# Minibinder replacements against a Bacillota DUF4358 protein

A tryptophan marks the site on this target, a DUF4358 domain-containing protein from Bacillota. It sits on a strand that pairs with the second strand of a 67-residue minibinder, whose helix lies alongside.

Target, possibly one domain of the protein: MRQMKKPLAALLASALLLTGCTGGTSSEGSSTASGEESSTVSQAPLTDEDILAEVEPYLEDTVWQDPSAYASMDEFLSANLGLDSTQVAAVTIYMGAPNQNTSFFLMLTPTEEADPEVIREKLENKAEGMVNTAEMGYTQGYAGYKIIENVGRYFLVMQADATDFQELVQLLEGLED

Starting binder: MKKFRVNSEDGEFWLNYRLRKKGKVLEGRMFVVVKDGEVFYKDAEGLSEEDAEYILEAPFFLKFLSN

Folding the sequences together gives this model.
């Protein structure tokens, strides 16, 4: 008896593709610096990691979207957002499987040459597409979405729960460098 | 048995995944094949079939919603 939710596992034998991956996700290089910190370093900029730590409660059951699953960052940006590396310096996306969890979190750092109107338009189009998919009954619904510009970044957030949505919006709007 | 239909080109790649679940982060990689709009995977050691399918639904749904 096969308990597979996807017949795909039975078809993995057809992975006669034979192409080994050149694996290479392991990279360590951190050296321990023994310096003591001066109090003047309190001016360090807010990092993506700092922001992700703050929003962690809202990332439950979400999956990070790995750009390296695409041939290039431009392909990732084009396929998912309709943008490219002339507009986007960095992007982090977490989302749930939409038929089970409609949480969505995007954090985008624009390039210096970026056109803010282009970024806003593309993020709005993405959010409207996701809302339309839910209104057609293909996914669970959203309490809302919001595009937030703060701390040198764009955020697009979507949540099914109205309280979580408003809390996440307030958190992101309250971030300070 | 669920089948995922995706609007994605045929291909194969290693997917580095990170799933945040119950205050923990499930991390690793799995080999993914897309063929004729169907998704296949292997080498998802240590990951339940339910979690592997959940991870795969997120990337392909994101692409499905792209214009």
């Amino acid at each position: 008896m096969r308990q597979m939710k996807k017949p795909l596992a039975a078809l993995l034998a057809s992975a006669l593709l034979l192409t080994g991956c050149t694996g290479g996700t392991s990279s360590e290089g951190s050296s321990t610096a023994s310096g003591e910190e001066s109090s003047t370093v309190s001016q360090a900029p807010l990092t993506d990691e700092d922001i992700l730590a703050e929003v962690e409660p809202y990332l439950e059951d979400t999956v990070w979207q790995d750009p390296s699953a695409y041939a290039s960052m431009d392909e990732f940006l084009s396929a998912n957002l309709g943008l490219d590396s002339t507009q986007v310096a960095a992007v982090t996306i977490y989302m749930g499987a939409p038929n089970q969890n409609t949480s969505f979190f995007l954090m985008l750092t624009p390039t210096e040459e970026a056109d803010p109107e282009v970024i806003r338009e593309k993020l709005e189009n993405k959010a409207e597409g996701m809302v339309n998919t839910a209104e057609m009954g293909y996914t669970q619904g959203y309490a809302g979405y919001k595009i937030i510009e703060n701390v040198g970044r764009y955020f697009l957030v979507m949540q099914a729960d109205a309280t979580d949505f408003q809390e996440l919006v307030q958190l992101l709007e309250g971030l300070e460098d | 048995m669920k089948k995922f239909r995706v609007n994605s080109e045929d291909g194969e790649f290693w997917l580095n995944y990170r799933l945040r679940k119950k205050g923990k982060v499930l991390e690793g990689r799995m080999f993914v094949v897309v063929k004729d709009g169907e998704v296949f995977y292997k080498d998802a050691e240590g990951l339940s079939e339910e979690d592997a399918e959940y991870i795969l639904e997120a990337p392909f749904f994101l692409k499905f919603l792209s214009n």

Nothing here is measured: both structures and outcomes are computed predictions. Each step modifies the baseline, the best design up to that point.

## Step 1: R29V, L62D and K63I

The binder's R29 has no regular target contact. On its helix, L62 rests against target Q65, N80 and M95 and hydrogen-bonds to K126 through its backbone, while K63 lies on target Y70.

Taken together, the replacements appear to strongly disfavor predicted binding, and the starting design stays. The variant cannot be placed reliably. Burying aspartate beside methionine is a plausible cost, though the edits are not separated.

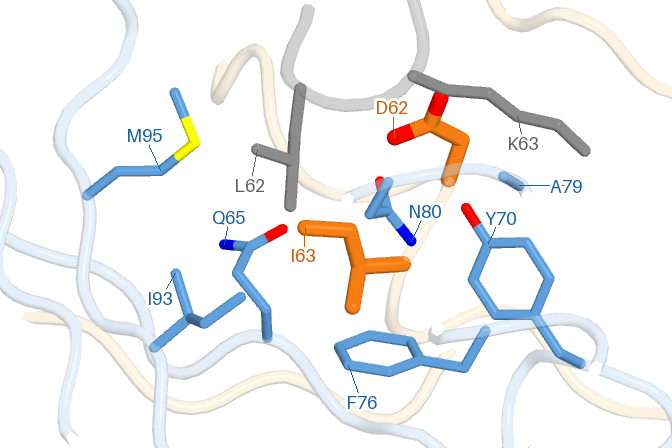
L62D and K63I on the earlier pose near target Q65, Y70, N80 and M95, with old side chains gray, new ones orange and target residues blue. Dashes in these pictures mark polar contacts in a single prediction; some don't hold up in repeat predictions, and the text doesn't count them.

## Step 2: R20I and P59N

The binder's R20 forms a salt bridge with target E56, touches L59 and Y94, and pairs its backbone with D61 and T62. Binder P59 only grazes target Q65.

This variant is predicted to be a better binder than the baseline, and both replacements carry forward. I20 gives up the salt bridge but keeps the pairing, lying against target L59, E60 and Y94. Binder N59 hydrogen-bonds to the backbone of target D66, and the binder resettles. Isoleucine suits strands and nonpolar neighbors, while removing proline may relax the helix; either could explain the gain.

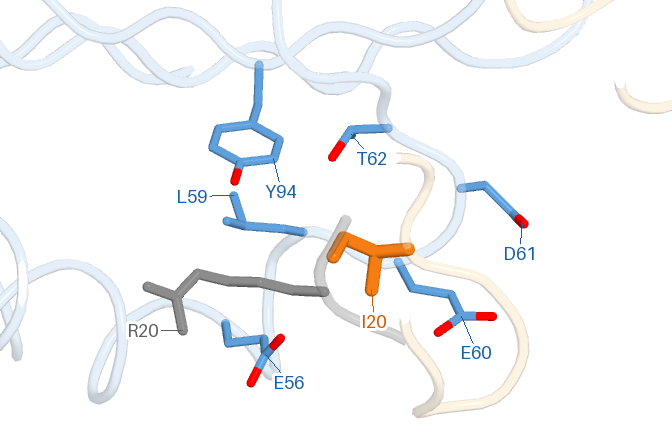
R20I beside target E56, L59, E60 and Y94.

## Step 3: F13K and N16H

The binder's F13 rests on target A69, and its N16 hydrogen-bonds to target D66.

The pair seems to leave predicted affinity intact and is not adopted. K13 bonds to the backbone of target S68 and A69, while H16 leaves D66 for target L11. Binder N59 also loses its bond as the binder moves, so gains and losses may cancel.

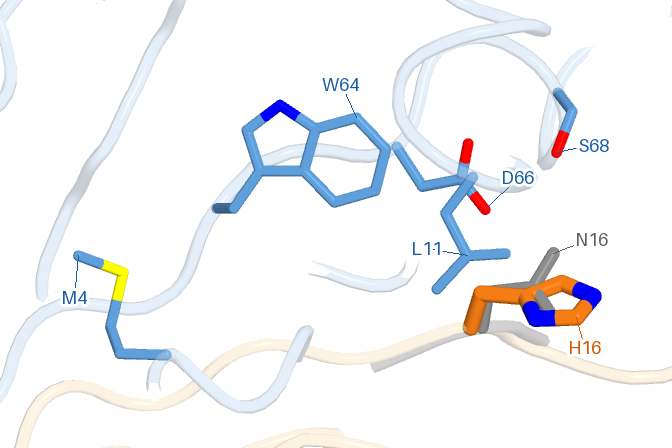
N16H with target L11, W64, D66 and S68.

## Step 4: L62F

In this baseline, the binder's L62 touches target N80.

The binder with L62F is expected to match the baseline, so leucine stays. F62 reaches target M95, but neighboring binder F61 loses that contact, suggesting an exchange with no net gain.

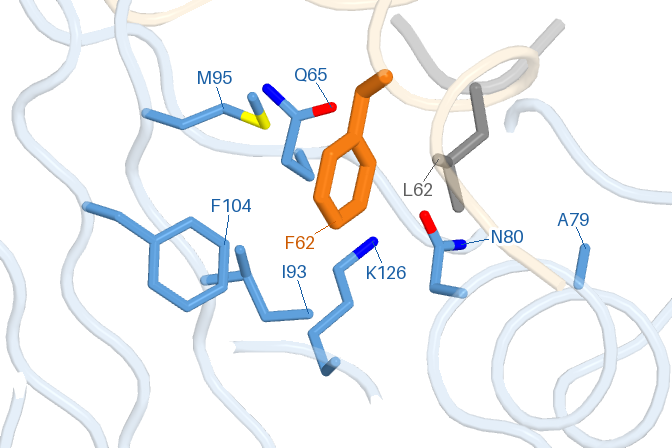
L62F among target Q65, N80, M95 and F104.

## Step 5: I20F

The binder's I20 lies against target L59, E60 and Y94 while pairing with the target strand.

Taken on its own, I20F appears to disfavor predicted binding and is dropped. F20 keeps the pairing and still meets target L59 and Y94, with E56 in place of E60. The contacts do not explain the loss; a rigid ring may simply fit less well.

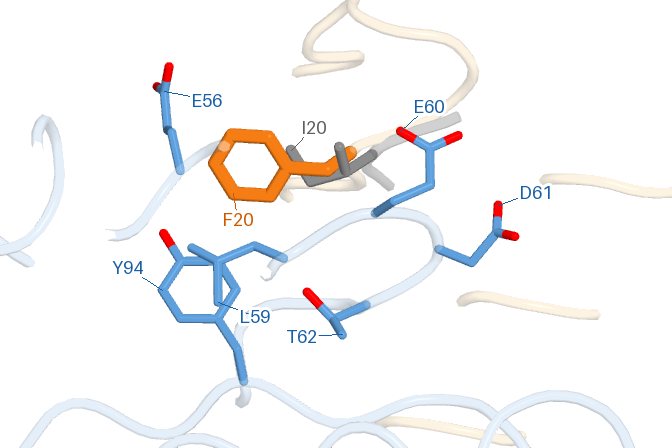
I20F beside target E56, L59, E60 and Y94.

## Step 6: L19Y

The binder's L19 covers D61 and V63 on the target strand.

The L19Y variant is modelled as a better binder and becomes the baseline. Y19 has the same partners, and a change in seating costs binder I20 its contact with target E60 and binder R18 its packing against target Y94. No new contact accounts for the gain, though tyrosine's broad ring and polar tip may suit a valine beside an aspartate.

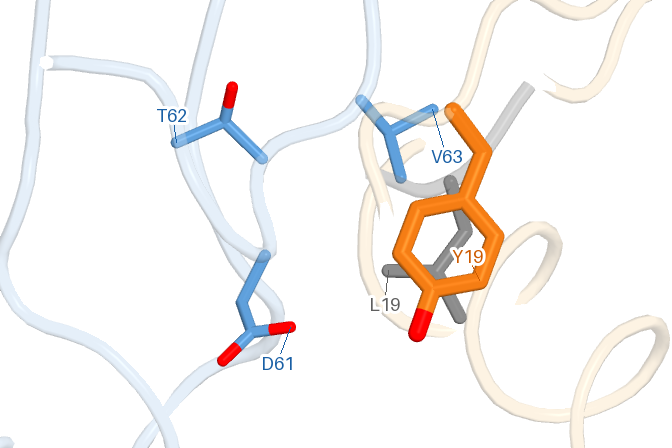
L19Y against target D61, T62 and V63.

## Step 7: L15Y, Y19F and E57K

The binder's L15 touches target D66, and Y19 covers target D61 and V63. Binder E57 rests on target A97 and hydrogen-bonds to Q100.

The combination seems to diminish predicted affinity and is discarded. All the edited positions keep their partners, and Y15 adds target A69. However, the binder moves, parting its F13, F61 and L62 from target A69, M95 and N80, respectively. That rearrangement may be the cost, but no single edit can be blamed.

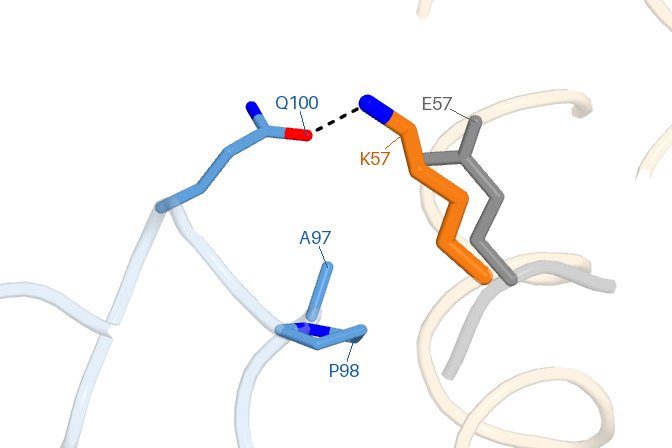
E57K near target A97, P98 and Q100.

## Step 8: I20H and K22Y

The binder's I20 now touches target E56, L59 and Y94 and still pairs with the target strand. In the following loop, binder K22 bonds through its backbone to target E60.

The binder with both replacements is predicted to fall far short of the baseline, which stands. No dependable arrangement emerges. Histidine may suit this largely nonpolar spot poorly, or tyrosine may disturb the loop.

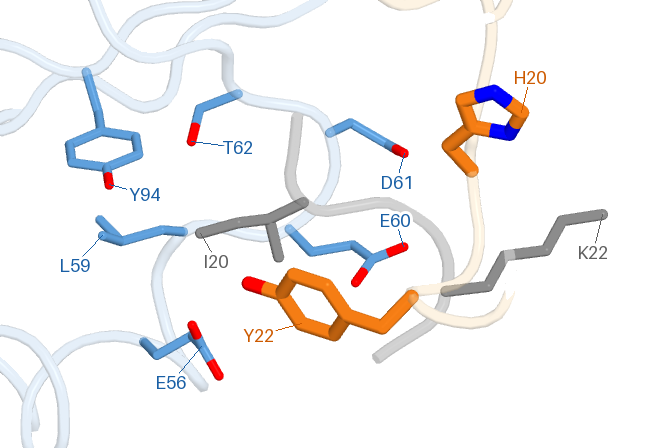
I20H and K22Y on the earlier pose, near target E56, L59, E60 and Y94.

## Step 9: E57K

This step isolates one edit from step 7. The binder's E57 contacts target A97 and Q100.

Taken on its own, E57K appears neutral for predicted binding and is not kept. K57 merely brushes target A97 and P98, so the bond to Q100 looks dispensable. The loss in step 7 therefore probably involves L15Y or Y19F.

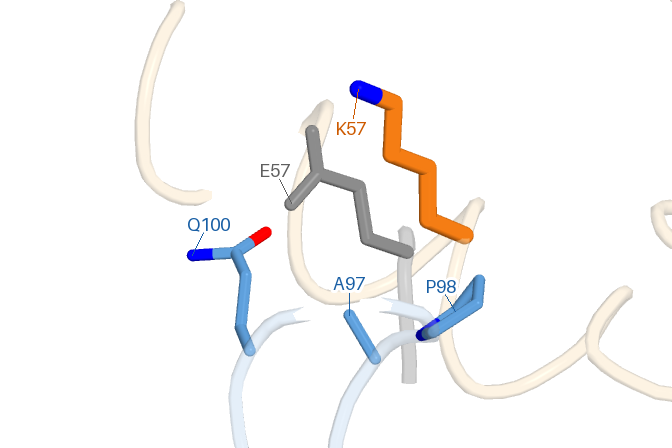
E57K alongside target A97, P98 and Q100.

## Step 10: F40Y, A58S and N59F

The binder's F40 has no lasting target contact. Its A58 nestles against target V63, G96 and A97, and its N59 bonds to the backbone of target D66.

This variant is computed to be a better binder, and all three replacements enter the baseline. Y40 stays off the interface. S58 hydrogen-bonds to target Q65 and the backbone of M95 and G96, while F59 lies against target A69 and Y70. Binder L65 and S66 also gain contacts with target M130 and N80, respectively. A small hydroxyl satisfying backbone groups and a ring covering nonpolar surface are both plausible contributors, but neither is tested alone.

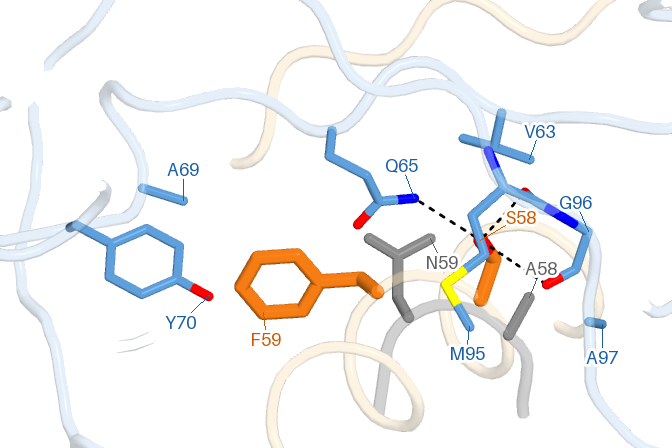
A58S and N59F among target V63, Q65, A69, Y70, M95 and G96.

## Step 11: E45K and S66A

The binder's E45 sits in a loop without a steady partner. Its S66 hydrogen-bonds to target N80 and the backbone of A79.

These replacements seem to leave predicted affinity unchanged, and the baseline holds. K45 finds no partner either, and A66 simply rests on target A79. The serine's bonds, at the helix end, probably contribute little.

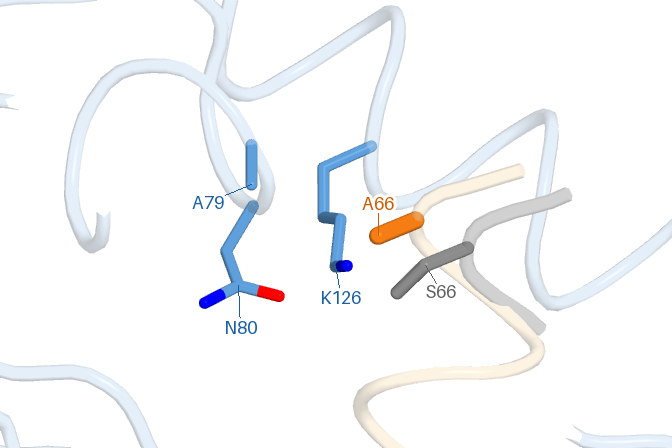
S66A near target A79, N80 and K126.

## Step 12: S8V, L62F and L65Y

The binder's S8 has no regular contact. Its L62 touches target Q65, N80 and M95, and its L65 touches target M95, M130 and T133.

The binder with these replacements is expected to match the baseline and is set aside. In a rearranged complex, F62 meets target M95, P98, M130 and T133, Y65 moves to target Y70, and V8 reaches target L8 and L12. Binder F61 loses target M95 and T133. As in step 4, the larger residues seem mainly to redistribute contacts.

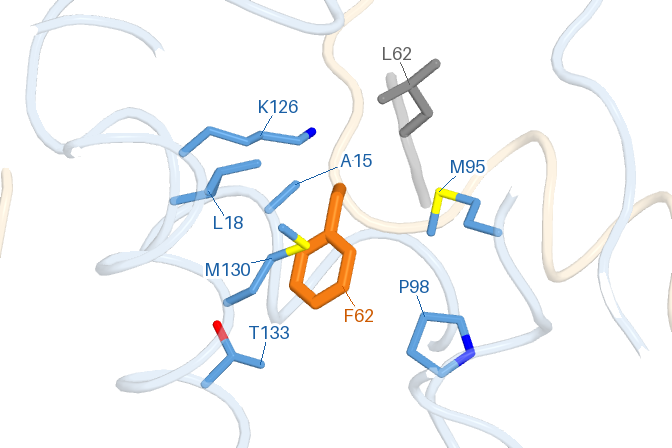
L62F, with the old binder laid onto the new pose, near target M95, P98, M130 and T133.

## Step 13: K3R

K3, on the binder's first strand, has no consistent target contact.

Taken on its own, K3R appears neutral for predicted binding, and lysine stays. R3 also lacks a partner and preserves the charge, so little effect is unsurprising.

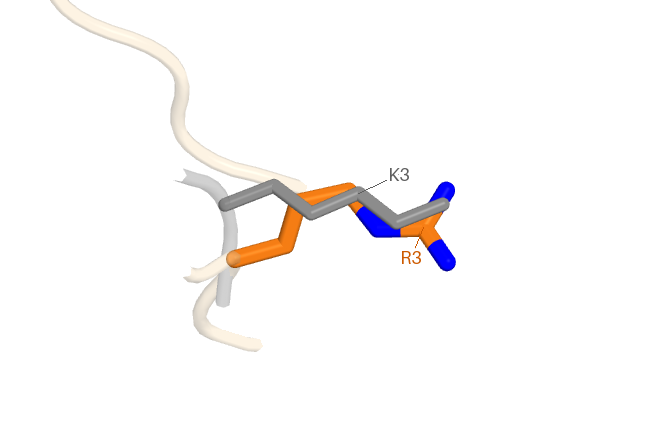
K3R, with no target residue close enough to be drawn.

## Step 14: G23K and Y54T

The binder's G23 bonds through its backbone to target E60. Its Y54 lies among target D61, V63, G96, A97 and Q100, hydrogen-bonding to the backbone of D61 and A97.

This variant is predicted to be a far worse binder and is rejected. Its position on the target is uncertain. Threonine is probably too short to bridge the target's strand and loop, and lysine may strain a turn suited to glycine; either could be responsible.

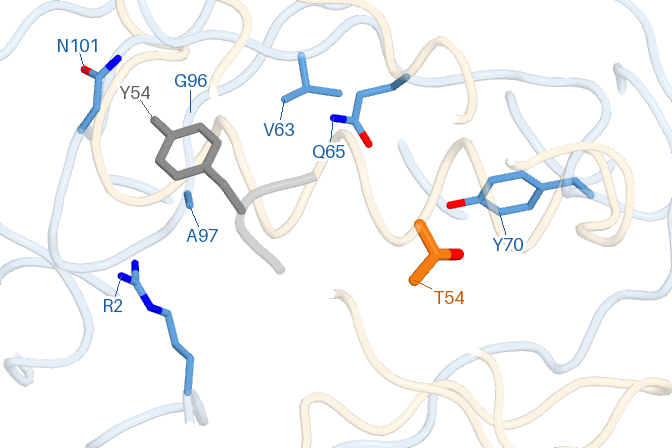
Y54T on the earlier pose, near target V63, G96, A97 and N101.

## Step 15: G11F, I20V and S58N

The binder's G11 has no stable partner, while I20 touches target E56, L59, E60 and Y94. Binder S58 rests on target V63 and A97 and bonds to Q65, M95 and G96.

The set seems to sharply diminish predicted affinity, leaving the baseline in place. F11 just grazes target K6. V20 keeps the strand pairing but loses target E56 and E60, and N58 loses target G96 and A97. Binder F13 and N16 also lose contacts as the complex rearranges. Valine may be too small, asparagine too large, or the lost glycine important to the fold.

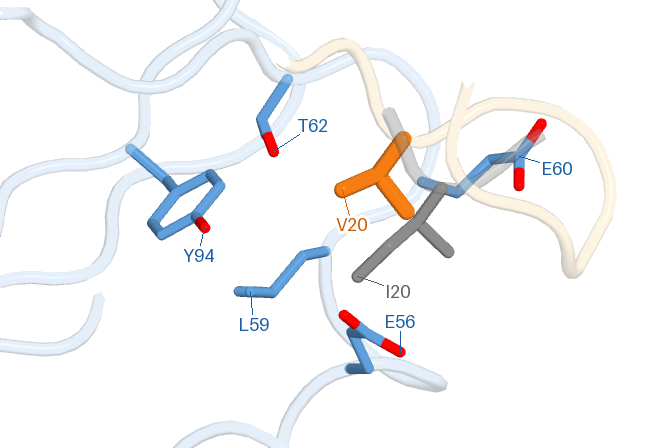
I20V beside target E56, L59, E60 and Y94.

## The resulting design

The best design comes from step 10 and differs from the start by L19Y, R20I, F40Y, A58S and P59F. It is predicted to bind far better than the starting design, with a confidently modelled interface.

Final binder: MKKFRVNSEDGEFWLNYRYIKKGKVLEGRMFVVVKDGEVYYKDAEGLSEEDAEYILESFFFLKFLSN

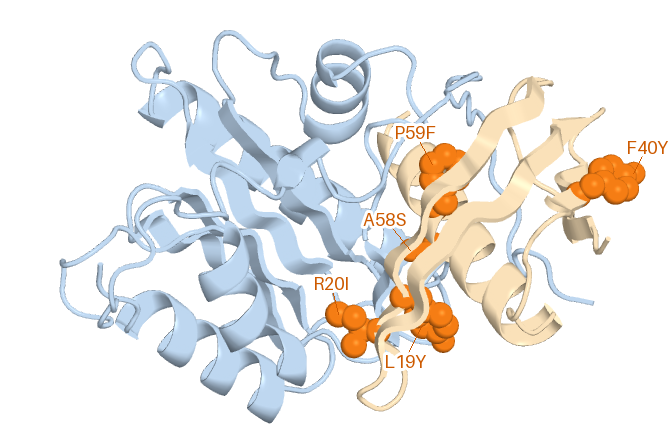
The final complex, with the target pale blue, the binder pale orange and side chains that differ from the start as orange spheres.

## What the target wants

The predictions favor a binder strand that pairs through R18 and I20 with target W64, T62 and D61, followed by a loop whose backbone meets target E60. Tyrosine beats leucine at binder position 19, over target D61 and V63. Isoleucine beats phenylalanine at position 20, beside target L59 and Y94, and the starting salt bridge there appears unnecessary.

On the binder helix, the favored design has Y54 bridging the target's strand and loop, a small hydroxyl at 58 facing the backbone of target M95 and G96, and an aromatic ring at 59 against target A69 and Y70. Nonpolar residues at binder positions 61, 62 and 65 surround target M95. Support for these choices comes from contacts and combined edits.

The predictions discourage aspartate at binder position 62, threonine at 54, asparagine at 58, and histidine or valine at 20, although each appears only alongside other replacements. Extra bulk at 62 and 65 brings no predicted gain, and binder positions 3, 13, 16, 45, 57 and 66 tolerate the replacements tried.